User: The target is an acetyltransferase of the GNAT family from Actinomycetes, possibly one domain of it. How can a nanobody grip a site that mixes polar strand backbone, oily side chains and charges?

Target: MTKYTLRPLEAADQPKIAQLLTESWGSPRVVIGHGRVMDAAALPGLVASQDGEIVGLLTYYVDGKTAELVTLNAYVAEGGIGTAMLEAMKSIVKELGCERIILMTTNDNTDAIRFYQRRGFHMRELRAGAIEAARAMKPEIPLTGKHGIPIRDELEFELLL

Starting nanobody: QVQLQESGGGLVQAGGSLRLSCAASGNVSSANSAGWYRQAPGKERELVASIYGASLKYYADSVKGRFTISRDNAKNTVYLQMNSLKPEDTAVYYCAAAQAYGPIWIVGNEEYYEYWGQGTQVTVSS

The two are predicted to dock like this:
Amino acid sequence: MTKYTLRPLEAADQPKIAQLLTESWGSPRVVIGHGRVMDAAALPGLVASQDGEIVGLLTYYVDGKTAELVTLNAYVAEGGIGTAMLEAMKSIVKELGCERIILMTTNDNTDAIRFYQRRGFHMRELRAGAIEAARAMKPEIPLTGKHGIPIRDELEFELLL
Amino acid sequence: QVQLQESGGGLVQAGGSLRLSCAASGNVSSANSAGWYRQAPGKERELVASIYGASLKYYADSVKGRFTISRDNAKNTVYLQMNSLKPEDTAVYYCAAAQAYGPIWIVGNEEYYEYWGQGTQVTVSS
């Protein structure tokens, strides 16, 4: 039996989601496709809940036939939370008429690069230097990221539905 | 970039308590996920407890109710309070940390953690 349940985001979750996003992004505001800055806590999404606590978070943004995966975080060692939320998102956005999912990550986040490619995403674009430019809008973005790698570049991945 | 130093290990009687500390140095503001692993002789390293940010905590079933992970951000230190110790808790305990940044972070895979301490021995006598 799994130790968690999946459910849609609810308005009551927003204060906790803002806290969690600040720990991940330095702020609850995110940049989505085409450079738009949005409050990620206001996006639709899913939570994984365990013992009344949010232990996983997925948020997305739908634009026409494209869904952008904005946040996918698993905060505890319960296996498969990330995959389960991703599979649920696929079903939801396919039902909404989407034909693809896109996402962005940074050049240093090699764990995310591995995770998404193993789940059928393929690399669509490298935007060299984009994170350096984005730091003007979000100065809380650290200079050095995972594995001691300078954070410089944005990578876009795509999954066809 | 982040260096981790464990302390607080030692020899203790069964039923006793120890508090492990993991002091972080370097660019510590980038490491928002931490955990304690342990490895007994001849066994695989296993996750004992993890913490994300200030308050999201996970415990292995074998230690739940006896161990408490906590974090003091002002001291850049993560703690593991170990109570009601048993001989089977005997192991080298390792502190590990990662930056949970961007669209994906998954706890429980050792390869996820990018910084590791040298380990501290905990021995629980019967």
């Amino acid at each position: 039996m799994t130790k968690y349940t999946l459910r849609p985001l609810e308005a009551a979750d927003q204060p906790k989601i803002a806290q969690l996003l600040t720990e991940s992004w330095g702020s609850p505001r995110v940049v989505i496709g085409h450079g738009r800055v949005m409050d990620a806590a206001a996006l639709p999404g899913l939570v994984a809940s365990q013992d009344g606590e949010i232990v996983g978070l997925l948020t997305y943004y739908v634009d026409g036939k494209t869904a952008e995966l904005v946040t996918l975080n698993a905060y505890v060692a319960e296996g498969g939370i990330g995959t389960a939320m991703l599979e649920a998102m696929k079903s939801i956005v396919k039902e909404l008429g989407c034909e693809r999912i896109i996402l962005m990550t940074t050049n240093d986040n090699t764990d995310a690069i591995r995770f998404y490619q193993r789940r059928g995403f393929h690399m669509r674009e490298l935007r060299a230097g984009a994170i350096e430019a984005a730091r003007a809008m979000k100065p809380e973005i650290p200079l050095t990221g995972k594995h001691g790698i300078p954070i410089r570049d944005e990578l876009e991945f795509e999954l066809l539905l | 970039q982040v260096q981790l130093q464990e302390s607080g290990g030692g020899l203790v009687q069964a039923g006793g308590s120890l508090r492990l500390s993991c002091a972080a140095s370097g660019n510590v503001s980038s490491a928002n996920s931490a955990g304690w692993y342990r490895q007994a002789p001849g066994k695989e390293r296993e996750l004992v407890a993890s913490i994300y940010g200030a308050s999201l905590k996970y415990y292995a079933d074998s230690v739940k109710g006896r161990f408490t992970i906590s974090r003091d951000n002002a001291k850049n230190t993560v703690y593991l309070q170990m109570n009601s110790l048993k001989p089977e808790d005997t192991a080298v305990y390792y502190c590990a940390a990662a930056q949970a940044y961007g669209p994906i972070w998954i706890v429980g895979n050792e390869e996820y953690y990018e910084y590791w301490g040298q380990g501290t021995q905990v021995t629980v006598s019967s």

Expert: It has to replace the water it displaces with well-matched partners, and here it relies largely on its long CDR3 loop. All structures and outcomes that follow are computed predictions, not measurements. Numbering is sequential along each chain, without an antibody scheme, and substitutions are always in the binder.

User: What does Gly102Asn/Pro103Thr do in CDR3?

Expert: This mutant ranks lower than the starting design. Gly102 only grazes the target, while Pro103 rests on target Trp25 and forms a backbone hydrogen bond with target Leu72. Glycine and proline may set the loop's shape, but the mutant has no reliable pose to confirm that.

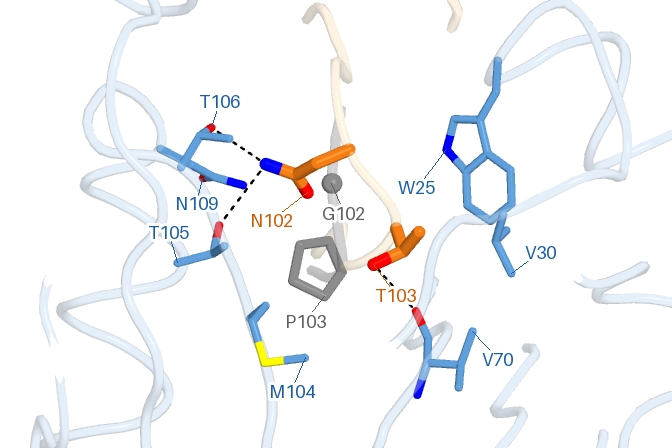
Gly102Asn/Pro103Thr near target Trp25 and Val70, with old side chains gray, new ones orange and target residues blue. In every panel, a dashed line is a polar contact in that particular model; the description keeps to bonds found in a majority of the models.

User: And Pro103Ala/Tyr112Ile?

Expert: The pair is predicted to diminish binding. It removes the proline ring from target Trp25 and a CDR3 aromatic ring from target Lys146. The new placement is uncertain, and either loss could matter.

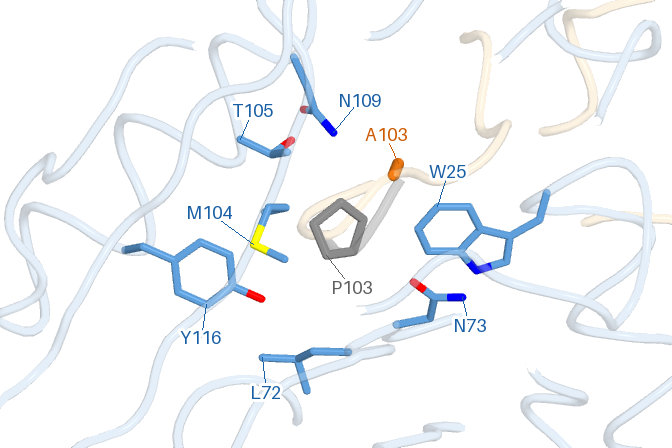
Pro103Ala, laid onto the earlier design's pose, near target Trp25, Leu72 and Asn73.

User: What about Tyr52Ile/Tyr112Lys?

Expert: It ranks far lower, with no dependable pose. Tyr52 in CDR2 lies against target Glu23 and Tyr75 and hydrogen-bonds to target Ser24. Isoleucine lacks both ring and hydroxyl, and the new lysine might be repelled by target Lys146.

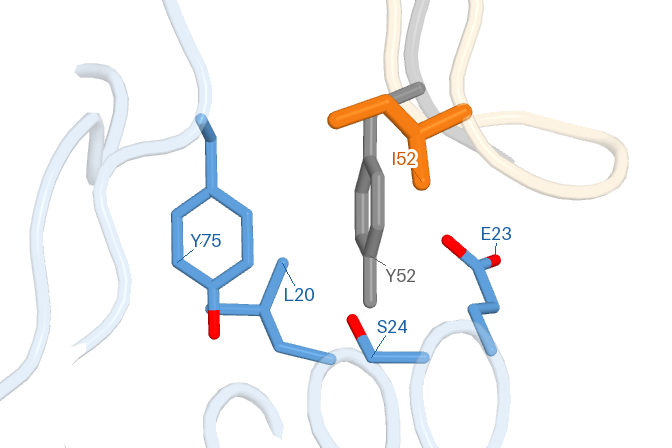
Tyr52Ile beside target Glu23, Ser24 and Tyr75.

User: How does Tyr58Trp/Trp105Thr fare?

Expert: It is predicted to boost binding and becomes the current lead. In CDR2, Trp58 keeps tyrosine's contact with target Val76 and Ala77 and adds a hydrogen bond to target Glu78. In CDR3, Thr105 gives up tryptophan's packing on target Tyr75 and sits against target Asn73, while its backbone bonding extends from target Ala74 to Leu72 and Asn73. The smaller residue may let the loop settle along that strand, though the credit is shared.

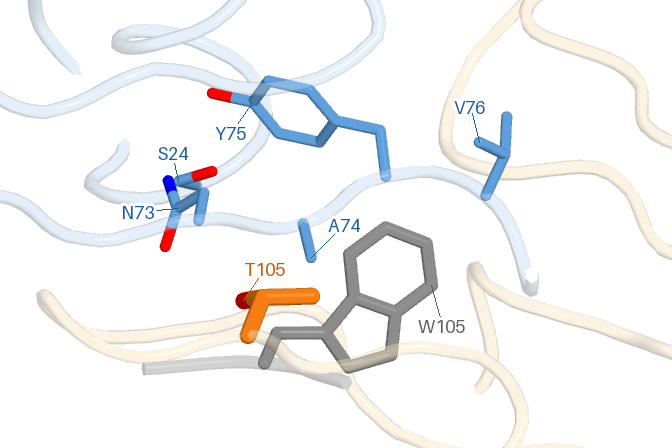
Trp105Thr alongside target Asn73, Ala74 and Tyr75.

User: From that lead, what does Asn32Gly/Trp58Gly do?

Expert: It is predicted to be very harmful. Asn32 in CDR1 only brushes target Glu23, so stripping the indole from target Val76, Ala77 and Glu78 seems the likelier cause. No trustworthy pose is available to check this.

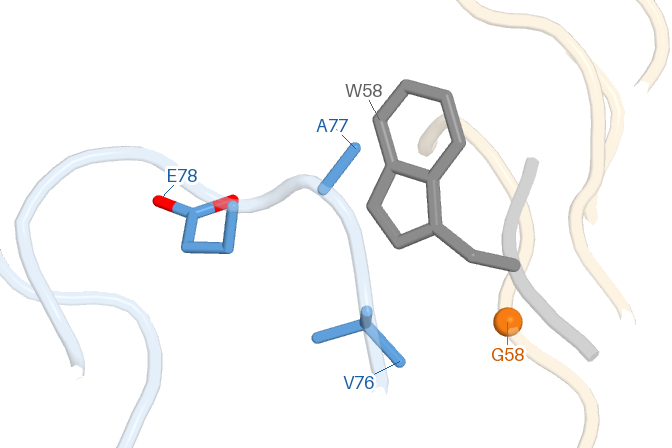
Trp58Gly opposite target Val76, Ala77 and Glu78.

User: And Glu114Pro alone?

Expert: Predicted binding drops sharply. This CDR3 glutamate lies against target Lys146 and His147 and hydrogen-bonds to the histidine's backbone. Proline cannot supply that side-chain bond and may distort the loop, though the resulting pose is unclear.

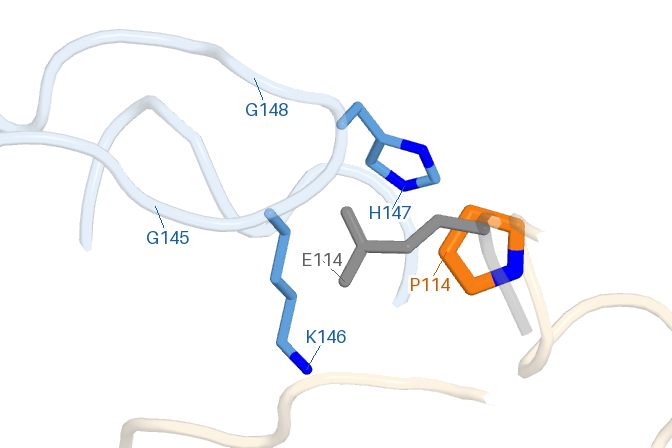
Glu114Pro near target Lys146 and His147.

User: What about Gly102Arg/Glu114Leu?

Expert: This ranks far lower, with an unresolved pose. Leucine has no carboxylate for the target's Lys146 and His147 patch. Arginine also adds bulk where the lead's Gly102 bonds to the backbone of target Ser24, so either could be responsible.

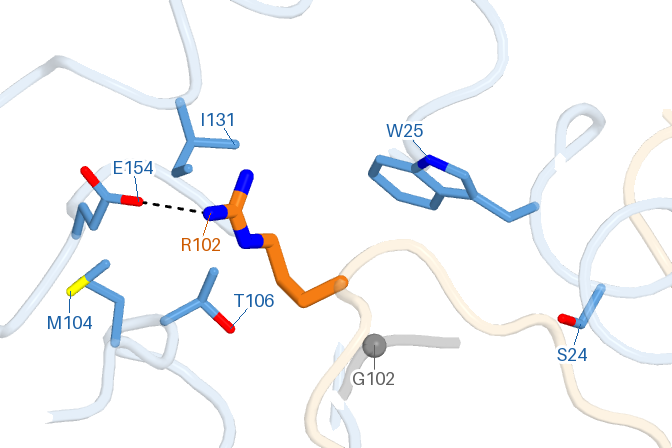
Gly102Arg near target Ser24, Trp25 and Met104.

User: How does Tyr52Phe/Ala54Arg compare in CDR2?

Expert: The pair is predicted to be harmless, and the lead stays. Phe52 loses the hydrogen bond to target Ser24 but packs against it and target Tyr75, suggesting that the ring matters more than the hydroxyl. Arg54 hardly reaches target Glu23, to which Ala54 made a backbone hydrogen bond.

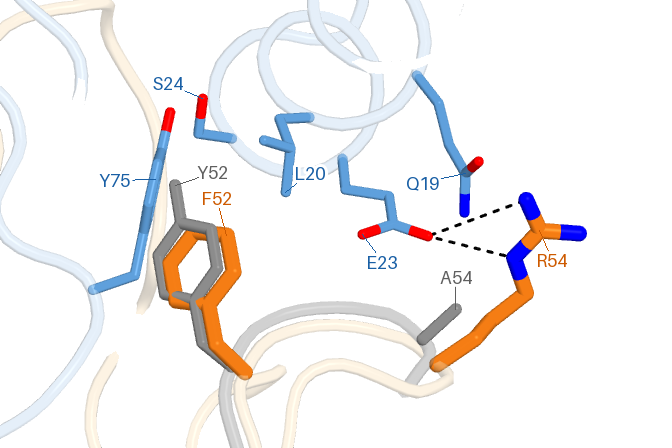
Tyr52Phe/Ala54Arg beside target Glu23, Ser24 and Tyr75.

User: And Tyr52Ser/Thr105Asn?

Expert: This mutant ranks lower. Ser52 bonds to the backbone of target Tyr75, but loses the ring packing there and the bond to target Ser24. Asn105 keeps the backbone bonds and trades packing on target Asn73 for a hydrogen bond. The new polar contacts apparently fail to repay the lost packing.

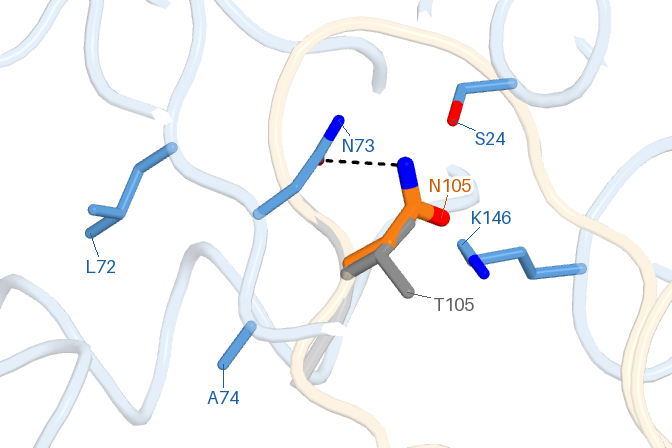
Thr105Asn alongside target Leu72, Asn73 and Ala74.

User: What does Thr105Ser do by itself?

Expert: It ranks level with the lead and is not kept. Serine loses the packing on target Asn73 but retains the backbone bonds from target Leu72 to Ala74. Threonine's methyl group therefore looks dispensable.

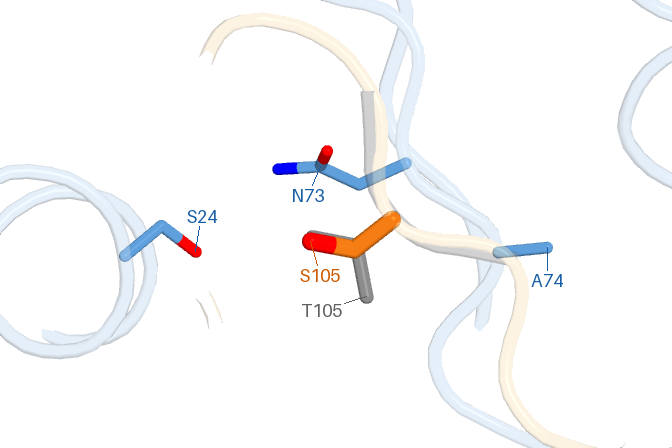
Thr105Ser beside target Asn73 and Ala74.

User: What about Ile104Phe in CDR3?

Expert: It is predicted to boost binding greatly, making this the current lead. Isoleucine touches target Leu72, Ala112 and Tyr116. Phenylalanine keeps these, reaches target Asp111 and Phe115, and gains a backbone hydrogen bond to target Asn73. The larger, flat side chain probably fills this partly aromatic pocket more completely.

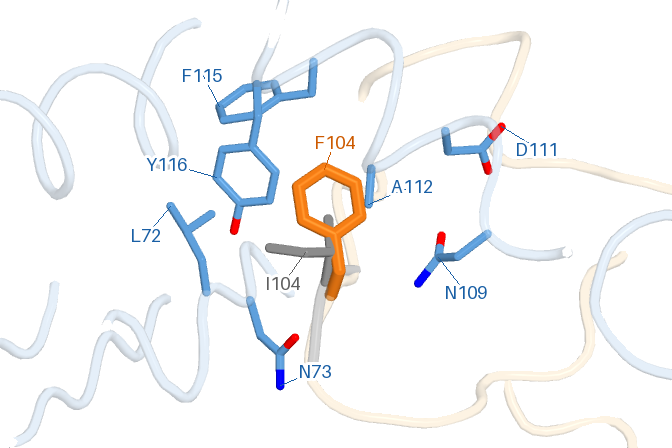
Ile104Phe among target Leu72, Asp111, Ala112, Phe115 and Tyr116.

User: How does Asn32Gly/Ala98Ser do on that background?

Expert: It is predicted to diminish binding. Ser98 in CDR3 gains a hydrogen bond to target Lys146, which alanine scarcely contacts. However, Gly32 loses the bond that Asn32 makes in this lead to the backbone of target Glu23, and binder Phe104 loses its bond to target Asn73. These losses may outweigh the gain.

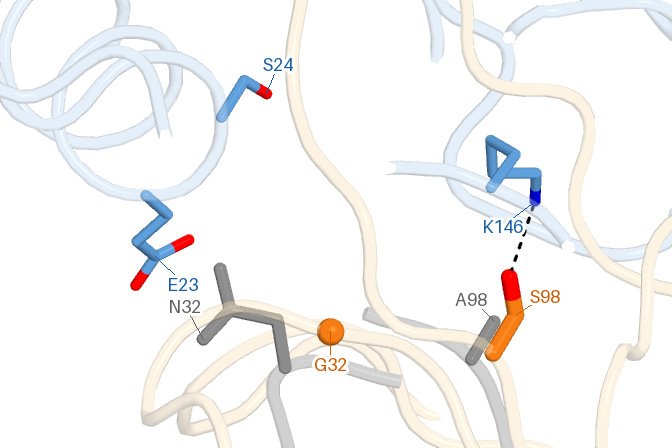
Asn32Gly/Ala98Ser near target Glu23, Ser24 and Lys146.

User: And Tyr52Arg/Lys57Tyr in CDR2?

Expert: The mutant ranks far lower, which the local contacts do not explain. Arg52 still meets target Ser24 and Tyr75, and position 57 stays at the fringe of target Val76. Elsewhere, binder Ile106 leaves target Phe115 and binder Glu111 approaches the like-charged target Asp111, hinting at a wider shift.

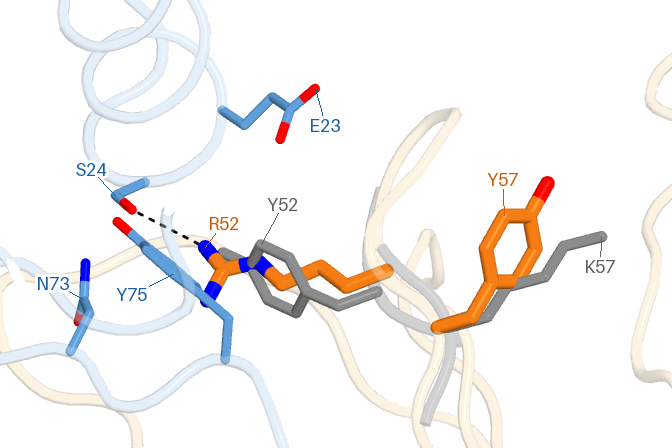
Tyr52Arg/Lys57Tyr with target Glu23, Ser24 and Tyr75.

User: What about Val28Thr/Trp58Tyr?

Expert: Together they are predicted to be harmful. Position 28 in CDR1 has no lasting target contact either way. Tyr58 still covers target Val76 and Ala77 but loses target Glu78, and some CDR3 contacts also slip. This points toward tryptophan at 58 without isolating it.

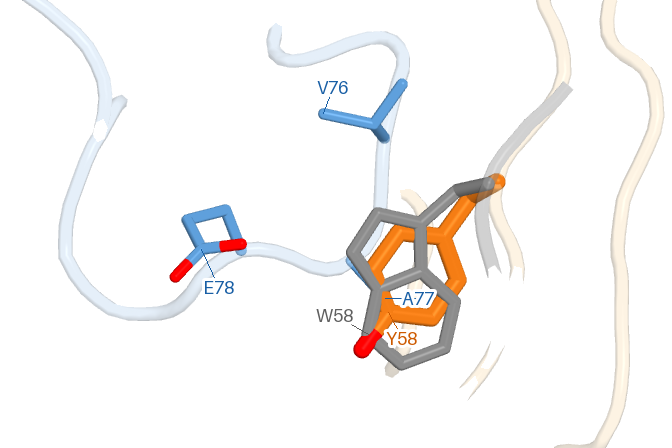
Trp58Tyr against target Val76, Ala77 and Glu78.

User: How does Leu56Ile/Asn109Asp fare?

Expert: It ranks higher and takes over as the current lead. In CDR2, Ile56 keeps leucine's contact with target Tyr75 and also reaches target Leu20. In CDR3, Asp109 forms a salt bridge with target Arg114, where asparagine had no stable contact. Better nonpolar fit and charge pairing could both contribute.

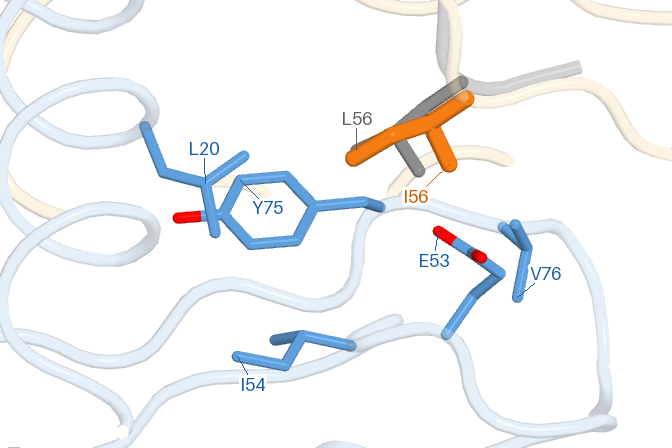
Leu56Ile near target Leu20, Ile54 and Tyr75.

User: And Val107Tyr in CDR3?

Expert: This is predicted to diminish binding severely. Tyrosine still touches target Tyr75 and Val76, but valine's backbone bond to target Ala74 disappears, as does the salt bridge from binder Asp109 to target Arg114. The bulky ring probably pushes the loop out of position.

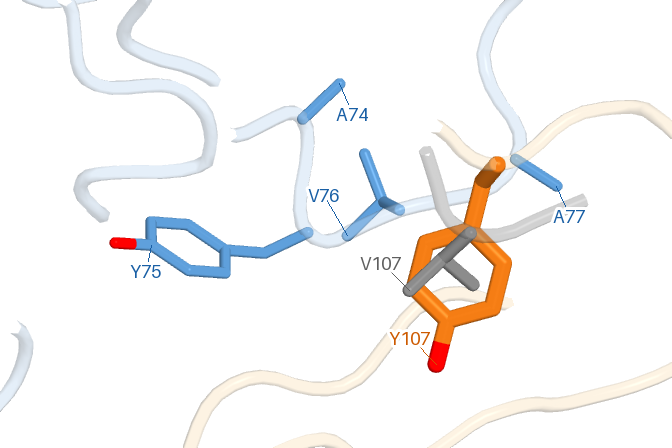
Val107Tyr beside target Ala74, Tyr75 and Val76.

User: What does Tyr101Trp do?

Expert: Predicted binding is essentially unchanged, so the lead stays. This CDR3 ring moves from target Lys146 to target Trp25 and Pro142, apparently exchanging one surface for a comparable one.

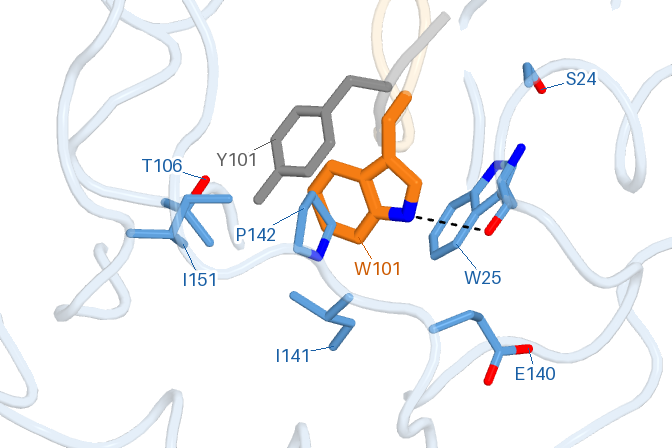
Tyr101Trp near target Trp25 and Pro142.

User: And Tyr101Trp/Glu111Asp?

Expert: It ranks about even with the lead and is not adopted. Trp101 again meets target Trp25 and Pro142, and the shorter acid at binder position 111 keeps its salt bridge to target Arg114. Binder Asp109 loses its own bridge, so that arginine may not need both partners.

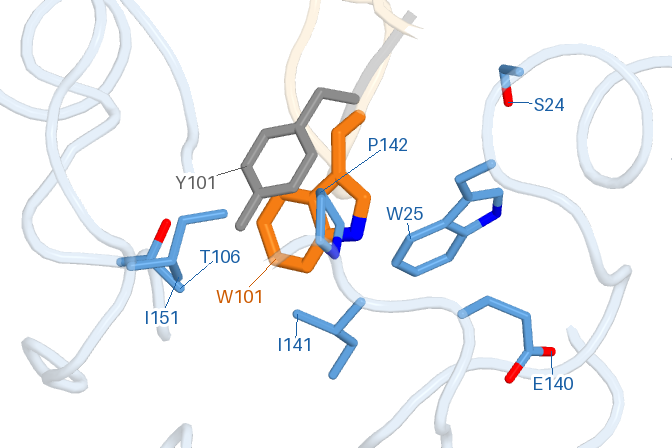
Tyr101Trp near target Trp25, Ile141 and Pro142.

User: Which design is best overall?

Expert: The one carrying Leu56Ile/Tyr58Trp/Ile104Phe/Trp105Thr/Asn109Asp. It ranks far higher than the start, and its interface is predicted with confidence.

Final nanobody: QVQLQESGGGLVQAGGSLRLSCAASGNVSSANSAGWYRQAPGKERELVASIYGASIKWYADSVKGRFTISRDNAKNTVYLQMNSLKPEDTAVYYCAAAQAYGPFTIVGDEEYYEYWGQGTQVTVSS

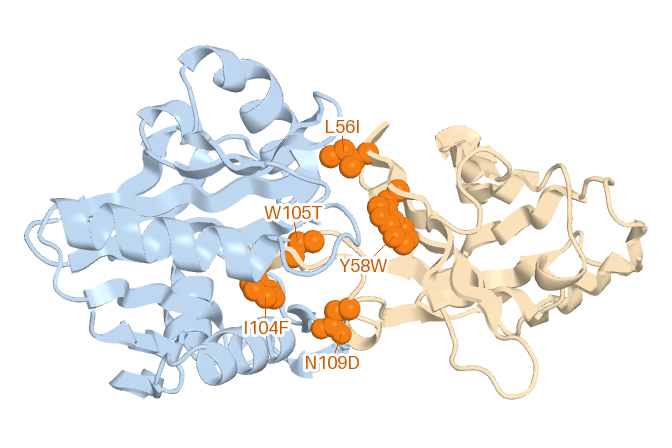
The final complex, with the target pale blue, the binder pale orange and side chains that differ from the start as orange spheres.

User: What does this target want from a binder?

Expert: The predictions favor a CDR3 whose backbone pairs with target Leu72 to Ala74, with a small threonine or serine at binder position 105 and a compact valine at 107. The clearest single gain is binder Phe104, in the pocket lined by target Leu72, Ala112, Phe115 and Tyr116.

In CDR2, they favor an aromatic ring at 52 and isoleucine at 56 against target Tyr75, and tryptophan at 58 across target Val76 to Glu78, although this evidence comes from paired substitutions. Acids suit the basic edges: binder Asp109 and Glu111 face target Arg114, and binder Glu114 faces target Lys146. Binder position 101 accepts tyrosine or tryptophan.

The predictions argue against a bulky ring at binder position 107 and proline at 114. Less conclusively, they discourage removing the binder's rings at 52, 58 and 112, or replacing its Asn32, Gly102 or Pro103.